User: The target is a DUF3892 domain-containing protein from Gammaproteobacteria, and the binder is a nanobody.

Target sequence: MEDFYISAIKMDSNNQHIEFVKVHENLGKKIGPGTVNSRAFVGELIRKGKAEFKTITYNKEKKSWSVGAKVEVMTDDFITTDPNKTKHDNLGNLPTFI

Starting nanobody: QVQLVESGGGLVQPGGSLRLSCAASGFTIRRHAMTWVRQAPGKGPEWIAVIFSRGTIYRTDSTKGRFTISRDNAKNTLYLQMTSLKPEDTALYYCAKDMSLLPELHYRGPGTQVTVSS

In silico complex, binder last:
């Protein structure tokens, strides 16, 4: 059972890595408010087995959230939903936030 | 209205112990991840520990297990037990509602100063 969801990303100034993510706690029948957290901290929680993260996306037509793929951490603290393809952050098509 | 008020800081000798408290009002701490963060002079904020709404605890490796987060849901109060304090632990310590490194002011307390000096 996942502990948290990631709904949005913010890239670093070089557009090379995800610097921050918007995180929501899974409260069971609802999700918590979005808070800003570093990619590095999320990666550390995953690597140490302290929390499981999945992506979450908002469907504007249904006005509801849909749970996406499990977020995994790679050896250099890159986070991805597809760990076998590349050495860069990849959380699919999550929107960016400012 | 969410309010968080930290206390228990002060001046302590190296090797000493302190227990910080964070009294919360305007929400129920059991239903939220609660966080301790510190900020030393001239440095950015550093996560110390988090207790998730379901009770799971994570602590940063940088304190080498010397700091323990806990909560008393009946008193709506979060704690940080610090032991074996070192000069490098000198910082402003504040608690935050939810898991956020950079909480807006209304989701954190004003902080309590911890100074470790001989």
């Amino acid at each position: 059972m996942e502990d948290f969801y990631i709904s949005a990303i913010k890239m670093d100034s070089n557009n090379q890595h995800i610097e921050f993510v918007k995180v929501h706690e899974n409260l069971g029948k609802k999700i918590g408010p979005g808070t800003v957290n570093s990619r590095a901290f999320v990666g550390e929680l995953i690597r140490k087995g302290k929390a499981e993260f999945k992506t979450i996306t908002y469907n504007k037509e249904k006005k509801s959230w849909s749970v996406g793929a499990k977020v995994e951490v790679m050896t250099d603290d890159f986070i991805t939903t597809d760990p076998n393809k590349t050495k860069h952050d990849n959380l699919g098509n999550l929107p960016t936030f400012i | 209205q969410v309010q968080l008020v930290e206390s228990g800081g002060g001046l302590v000798q190296p090797g000493g112990s302190l227990r910080l408290s964070c009294a919360a009002s305007g929400f129920t701490i059991r239903r939220h991840a609660m966080t301790w963060v510190r900020q030393a002079p001239g440095k950015g904020p550093e996560w110390i520990a988090v207790i998730f709404s379901r009770g799971t605890i994570y602590r940063t490796d940088s304190t080498k297990g010397r700091f323990t987060i806990s909560r008393d849901n009946a008193k709506n109060t979060l704690y940080l037990q610090m032991t074996s304090l070192k000069p490098e632990d000198t910082a402003l310590y504040y608690c935050a509602k939810d898991m956020s490194l950079l909480p807006e002011l209304h989701y954190r307390g004003p902080g309590t100063q911890v100074t470790v000096s001989s």

What is the site like?

Reply: It combines a target helix carrying F41, E44, L45 and K48, strands carrying F4, F20, E25 and T35 to S38, and nearby loops. Numbering is sequential along each chain, not by an antibody scheme. All structures and changes in binding here are computed, not measured.

User: Is A33S/L102F likely to hurt the interaction?

Reply: No, it is predicted to help. In CDR1, S33 hydrogen-bonds to target E25 through its side chain, where alanine uses its backbone. In CDR3, L102 has no steady partner, whereas F102 lies against target F20 and V36 and pairs backbones with V36. Either replacement could explain the gain. Both enter the parent sequence, the best design so far, against which each variant is compared.

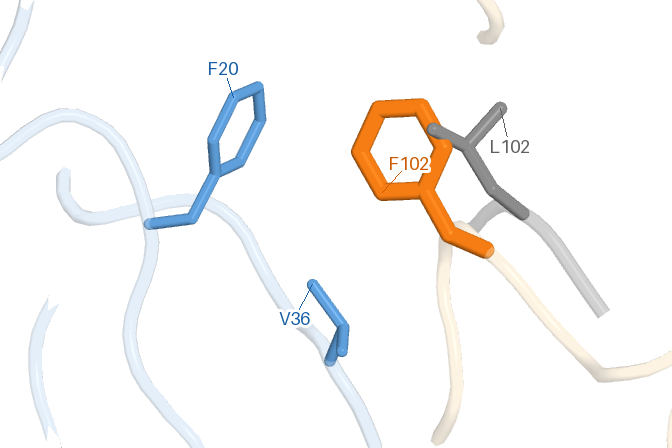
L102F beside target F20 and V36, with the old side chain gray, the new one orange and target residues blue. Only one of the repeated predictions is pictured each time, with dashes for its possible hydrogen bonds; the text goes by what most predictions agree on, which may be fewer bonds.

User: Is Y58R/S100Y worth synthesizing for tighter binding?

Reply: No, predicted binding is far worse. In the parent sequence, Y58 hydrogen-bonds to target E44 and rests against L45, K48 and K50, while S100 touches target T35. The variant cannot be placed reliably. Arginine may be repelled by those lysines, or tyrosine may crowd position 100.

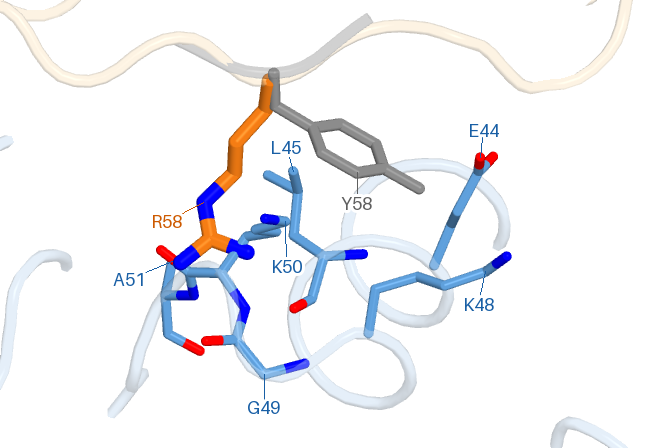
Y58R laid onto the parent's pose, near target E44, L45, K48 and K50.

User: Does S53R/S100A make the binder stick better?

Reply: Yes, modelled binding improves. S53 in CDR2 hydrogen-bonds to target E25; the longer R53 lies along E25 and L27 and bonds to the L27 backbone. A100 touches target T35 as serine does. Arginine's reach may be the advantage, though the replacements are not separated. Both are carried forward.

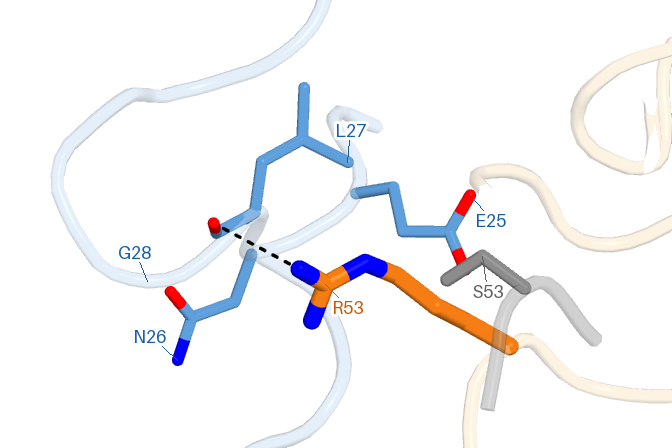
S53R beside target E25, N26, L27 and G28.

User: Does S33A/L105F show enhanced affinity over the parent sequence?

Reply: No, predicted affinity is diminished. A33 keeps the backbone hydrogen bond to target E25 but lacks serine's side-chain bond. F105 reaches target V36, where leucine has no lasting contact. The lost hydroxyl may outweigh that added packing.

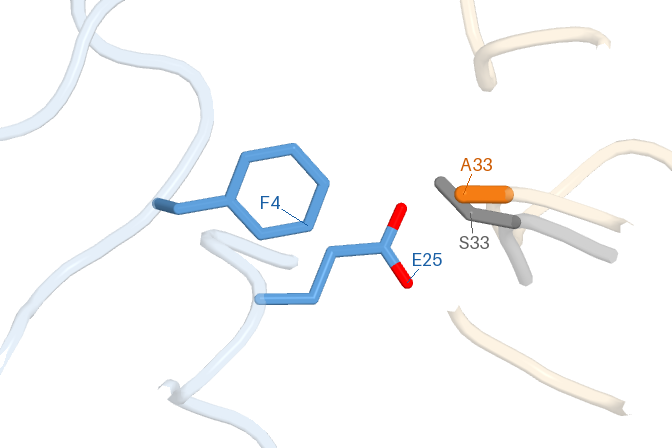
S33A beside target F4 and E25.

User: Is I57L/Y107F likely to strengthen binding?

Reply: No, it is expected to weaken it. The I57 backbone hydrogen-bonds to target K50, which L57 only grazes. F107 keeps tyrosine's contact with target T35 and adds P33, but binder M99 loses target L45. Isoleucine's branching may help position the backbone, although either replacement could be responsible.

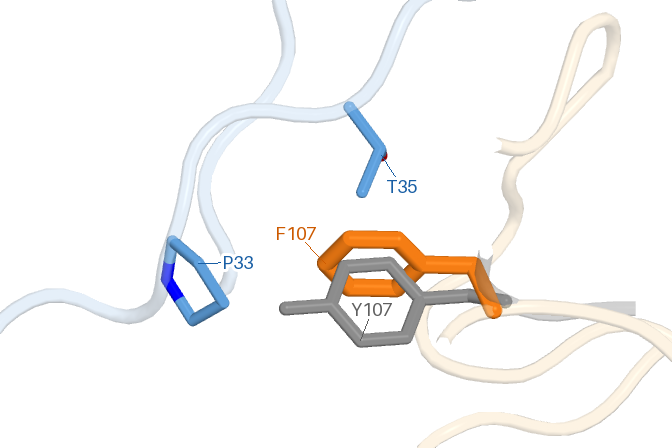
Y107F beside target P33 and T35.

User: Claim: L105S and the parent sequence bind about equally. True or false?

Reply: False; the variant is predicted to bind better. Neither residue contacts the target steadily, so direct contacts do not explain this. Elsewhere, binder S33, V50 and Y107 gain packing against target F4, F41 and P33 respectively, perhaps because CDR3 settles differently. L105S joins the parent sequence.

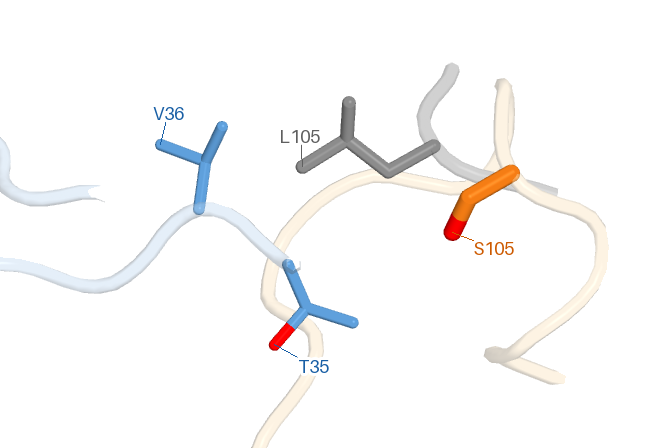
L105S with target T35 and V36.

User: Is L101F likely to hurt the interaction?

Reply: Yes, it is predicted to hurt. L101 fits against target F20 and N37 and pairs backbones with V36. F101 keeps target N37 and reaches F41, but gives up F20 and the pairing. Several CDR2 contacts also disappear, suggesting that the larger ring shifts the binder.

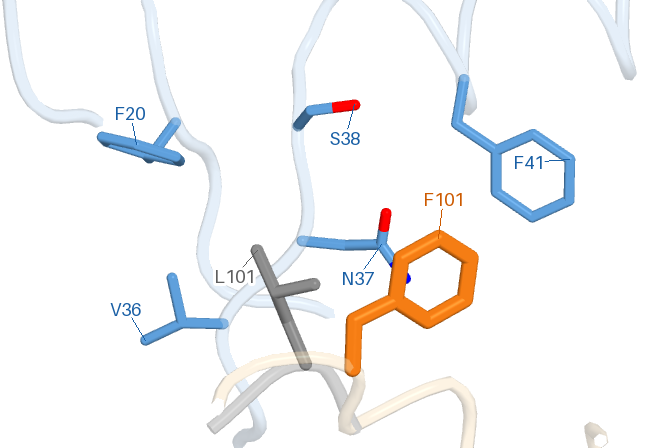
L101F among target F20, V36, N37 and F41.

User: Is F52E/R54Y worth making for tighter binding?

Reply: No, it is expected to bind far worse. F52 nestles among target F4, L45, K50 and A51, while R54 touches target M1 and forms a salt bridge with D3. No dependable arrangement emerges for the variant. Placing a charge in a greasy patch and removing a salt bridge could both be costly.

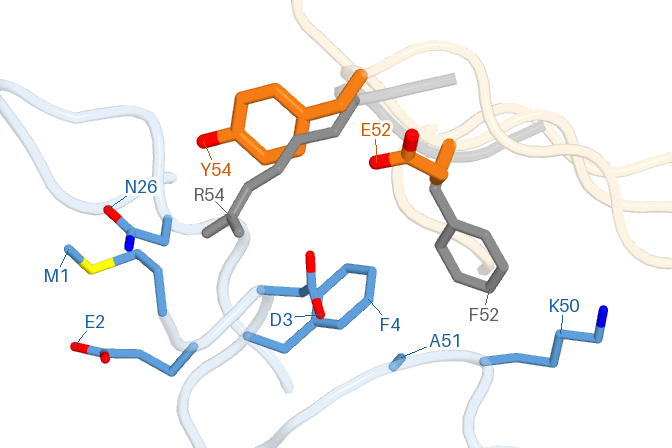
F52E/R54Y laid onto the parent's pose, near target M1, D3, F4, K50 and A51.

User: Does H32M/M99Y make the binder stick better?

Reply: No, modelled binding becomes much worse. H32 touches target L27, and M99 sits in a pocket formed by target F4, N37, L45 and F53. The variant's placement is too uncertain to assign contacts. A rigid, polar-tipped tyrosine may not fit where flexible methionine does, but H32M could contribute.

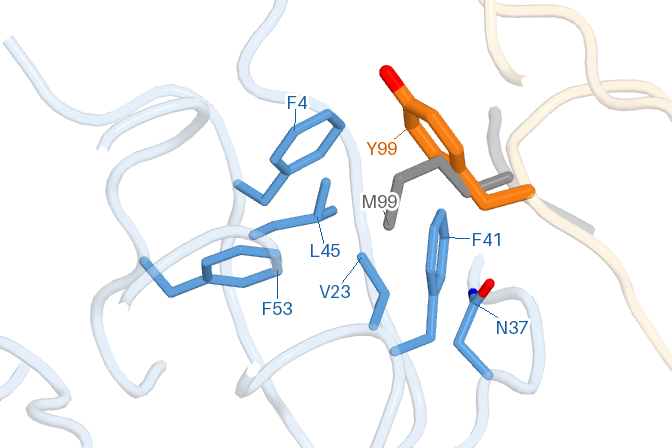
M99Y among target F4, N37, L45 and F53.

User: Does R54K/K97L show enhanced affinity over the parent sequence?

Reply: No, computed affinity is greatly diminished. K54 loses arginine's salt bridge with target D3, instead touching E2 and bonding to the M1 backbone. Binder R53 and I57 also lose hydrogen bonds. Position 97 only brushes the target with either side chain, so any effect there is probably indirect.

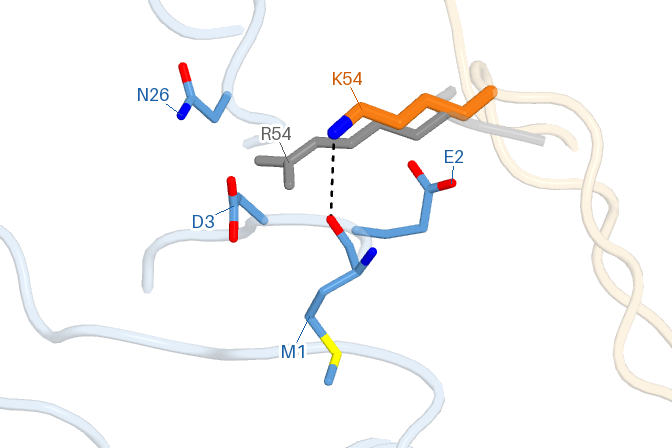
R54K beside target M1, E2 and D3.

User: Is S33A/M99L likely to strengthen binding?

Reply: No, a large weakening is predicted. A33 again lacks the side-chain bond to target E25. L99 stays in methionine's pocket, trading packing on target N37 for F41, while binder V50, R53 and R54 lose contacts. Both variants containing S33A fare worse, which suggests the hydroxyl matters, though neither isolates it.

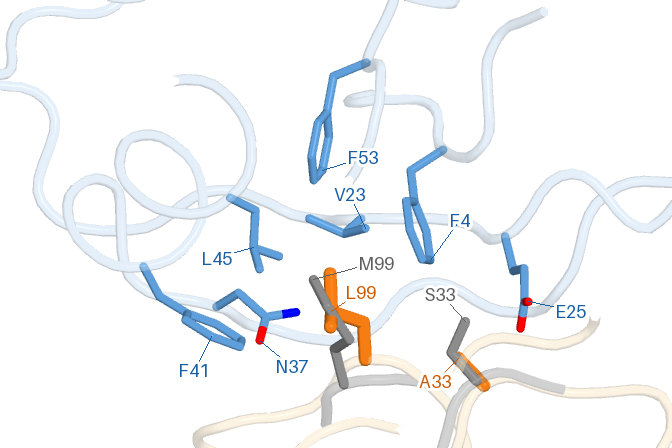
S33A/M99L among target F4, E25, N37, F41, L45 and F53.

User: Claim: R54S and the parent sequence bind about equally. True or false?

Reply: False; the variant is predicted to bind worse. Serine keeps neither the salt bridge with target D3 nor the contact with M1. As the only replacement, it suggests that this position needs length, positive charge or both.

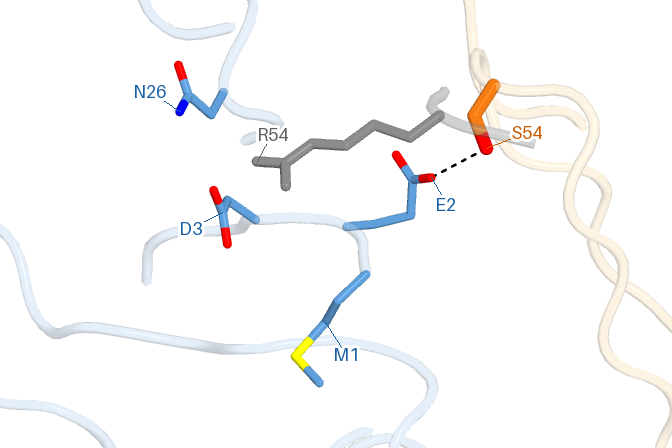
R54S with target M1, E2 and D3.

User: Is R53K likely to hurt the interaction?

Reply: Yes, modelled binding weakens. K53 bonds to the backbone of target N26 instead of L27 and loses the packing along E25 and L27. The charge is unchanged, so arginine's broad, flat tip and longer reach probably matter.

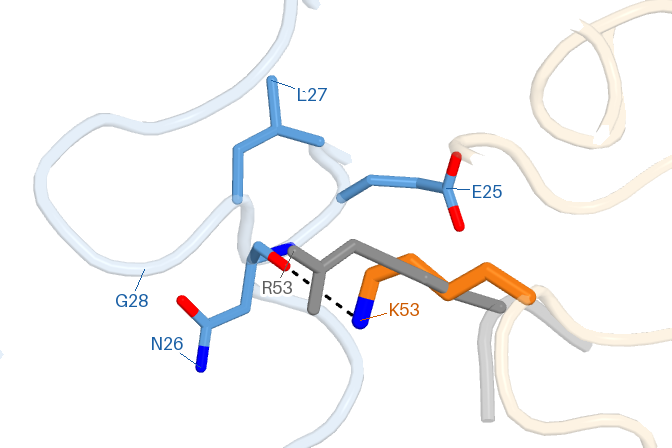
R53K beside target E25, N26 and L27.

User: Is R54K alone worth synthesizing for tighter binding?

Reply: Probably not; predicted binding is about unchanged, and the parent sequence keeps arginine. Here lysine leaves target M1 but preserves the salt bridge with D3, which appears sufficient. The large loss with R54K/K97L therefore points to K97L, alone or in combination.

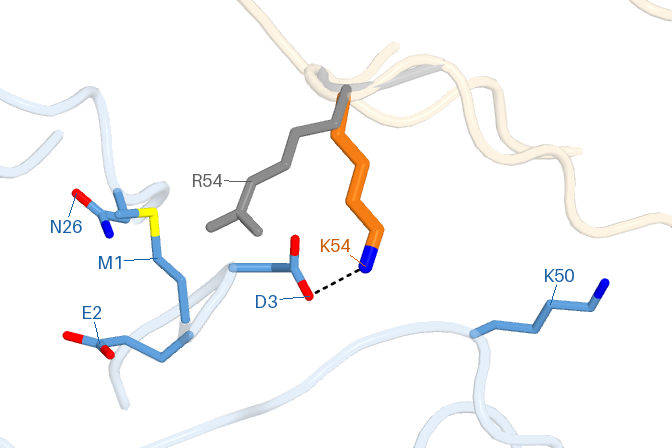
R54K with target M1, D3 and K50.

User: Does R53K/M99I make the binder stick better?

Reply: No, it is predicted to bind far worse. K53 again trades target E25 and L27 for N26. I99 keeps target F4 and F53 and gains V23, but loses packing on N37 and L45. The drop exceeds that of R53K alone, suggesting that branched isoleucine suits the pocket less than methionine does.

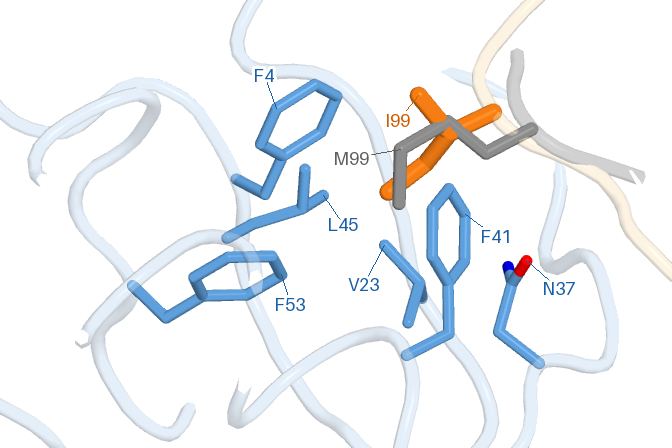
M99I among target F4, V23, N37, L45 and F53.

User: Does R53Y/Y107L show enhanced affinity over the parent sequence?

Reply: No, expected affinity falls sharply. Y53 touches target L27 and bonds through its own backbone to E25, but lacks arginine's bond to L27. L107 loses tyrosine's contacts with target P33 and T35. Either loss could matter.

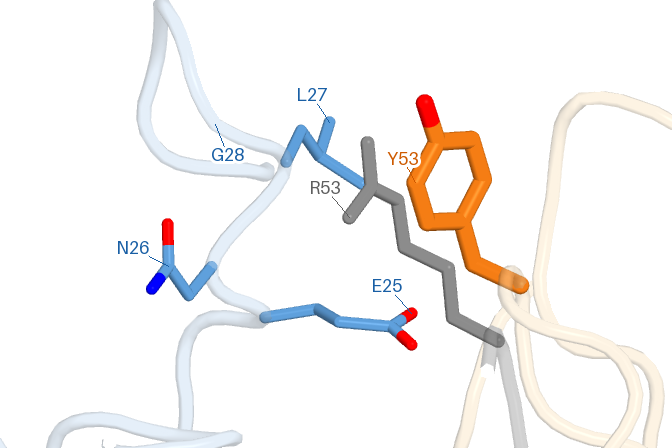
R53Y beside target E25, N26 and L27.

User: Which design comes out best overall?

Reply: The one carrying A33S/S53R/S100A/L102F/L105S. It is predicted to bind far better than the start, with moderate confidence in its modelled interface.

Final sequence: QVQLVESGGGLVQPGGSLRLSCAASGFTIRRHSMTWVRQAPGKGPEWIAVIFRRGTIYRTDSTKGRFTISRDNAKNTLYLQMTSLKPEDTALYYCAKDMALFPESHYRGPGTQVTVSS

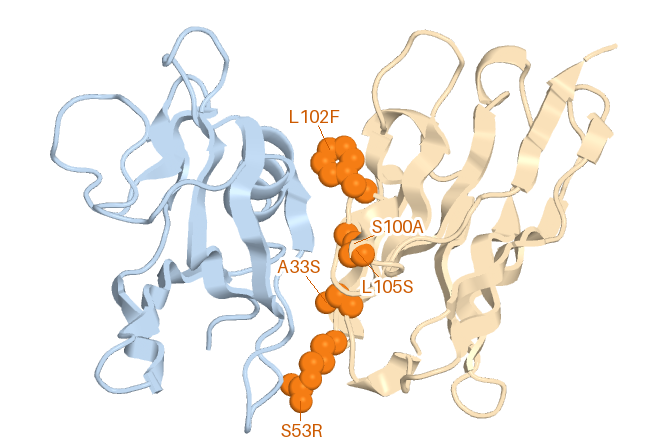
The whole final complex, with the target pale blue, the binder pale orange and side chains that differ from the start as orange spheres.

User: What does this target want from a binder?

Reply: The predictions favor a hydrophobic center, with aromatic F52 and flexible M99 against target F4 and L45, and W47, V50 and Y58 covering target F41. Along the target's T35 to N37 strand, they favor backbone hydrogen bonds, a small residue at binder position 100, leucine at 101 and aromatic rings at 102 and 107.

Around that center, they favor a hydroxyl at binder position 33 for target E25, arginine at 53 for target L27, and arginine or lysine at 54 for target D3. Serine is preferred to leucine at binder position 105, apparently indirectly.

Single replacements argue against phenylalanine at 101, lysine at 53 and serine at 54. Evidence from pairs is less certain, both for the preferences at 33, 100, 102 and 107 and for the other things to avoid: charges at 52 or 58, branched or aromatic side chains at 99, and leucine in place of K97.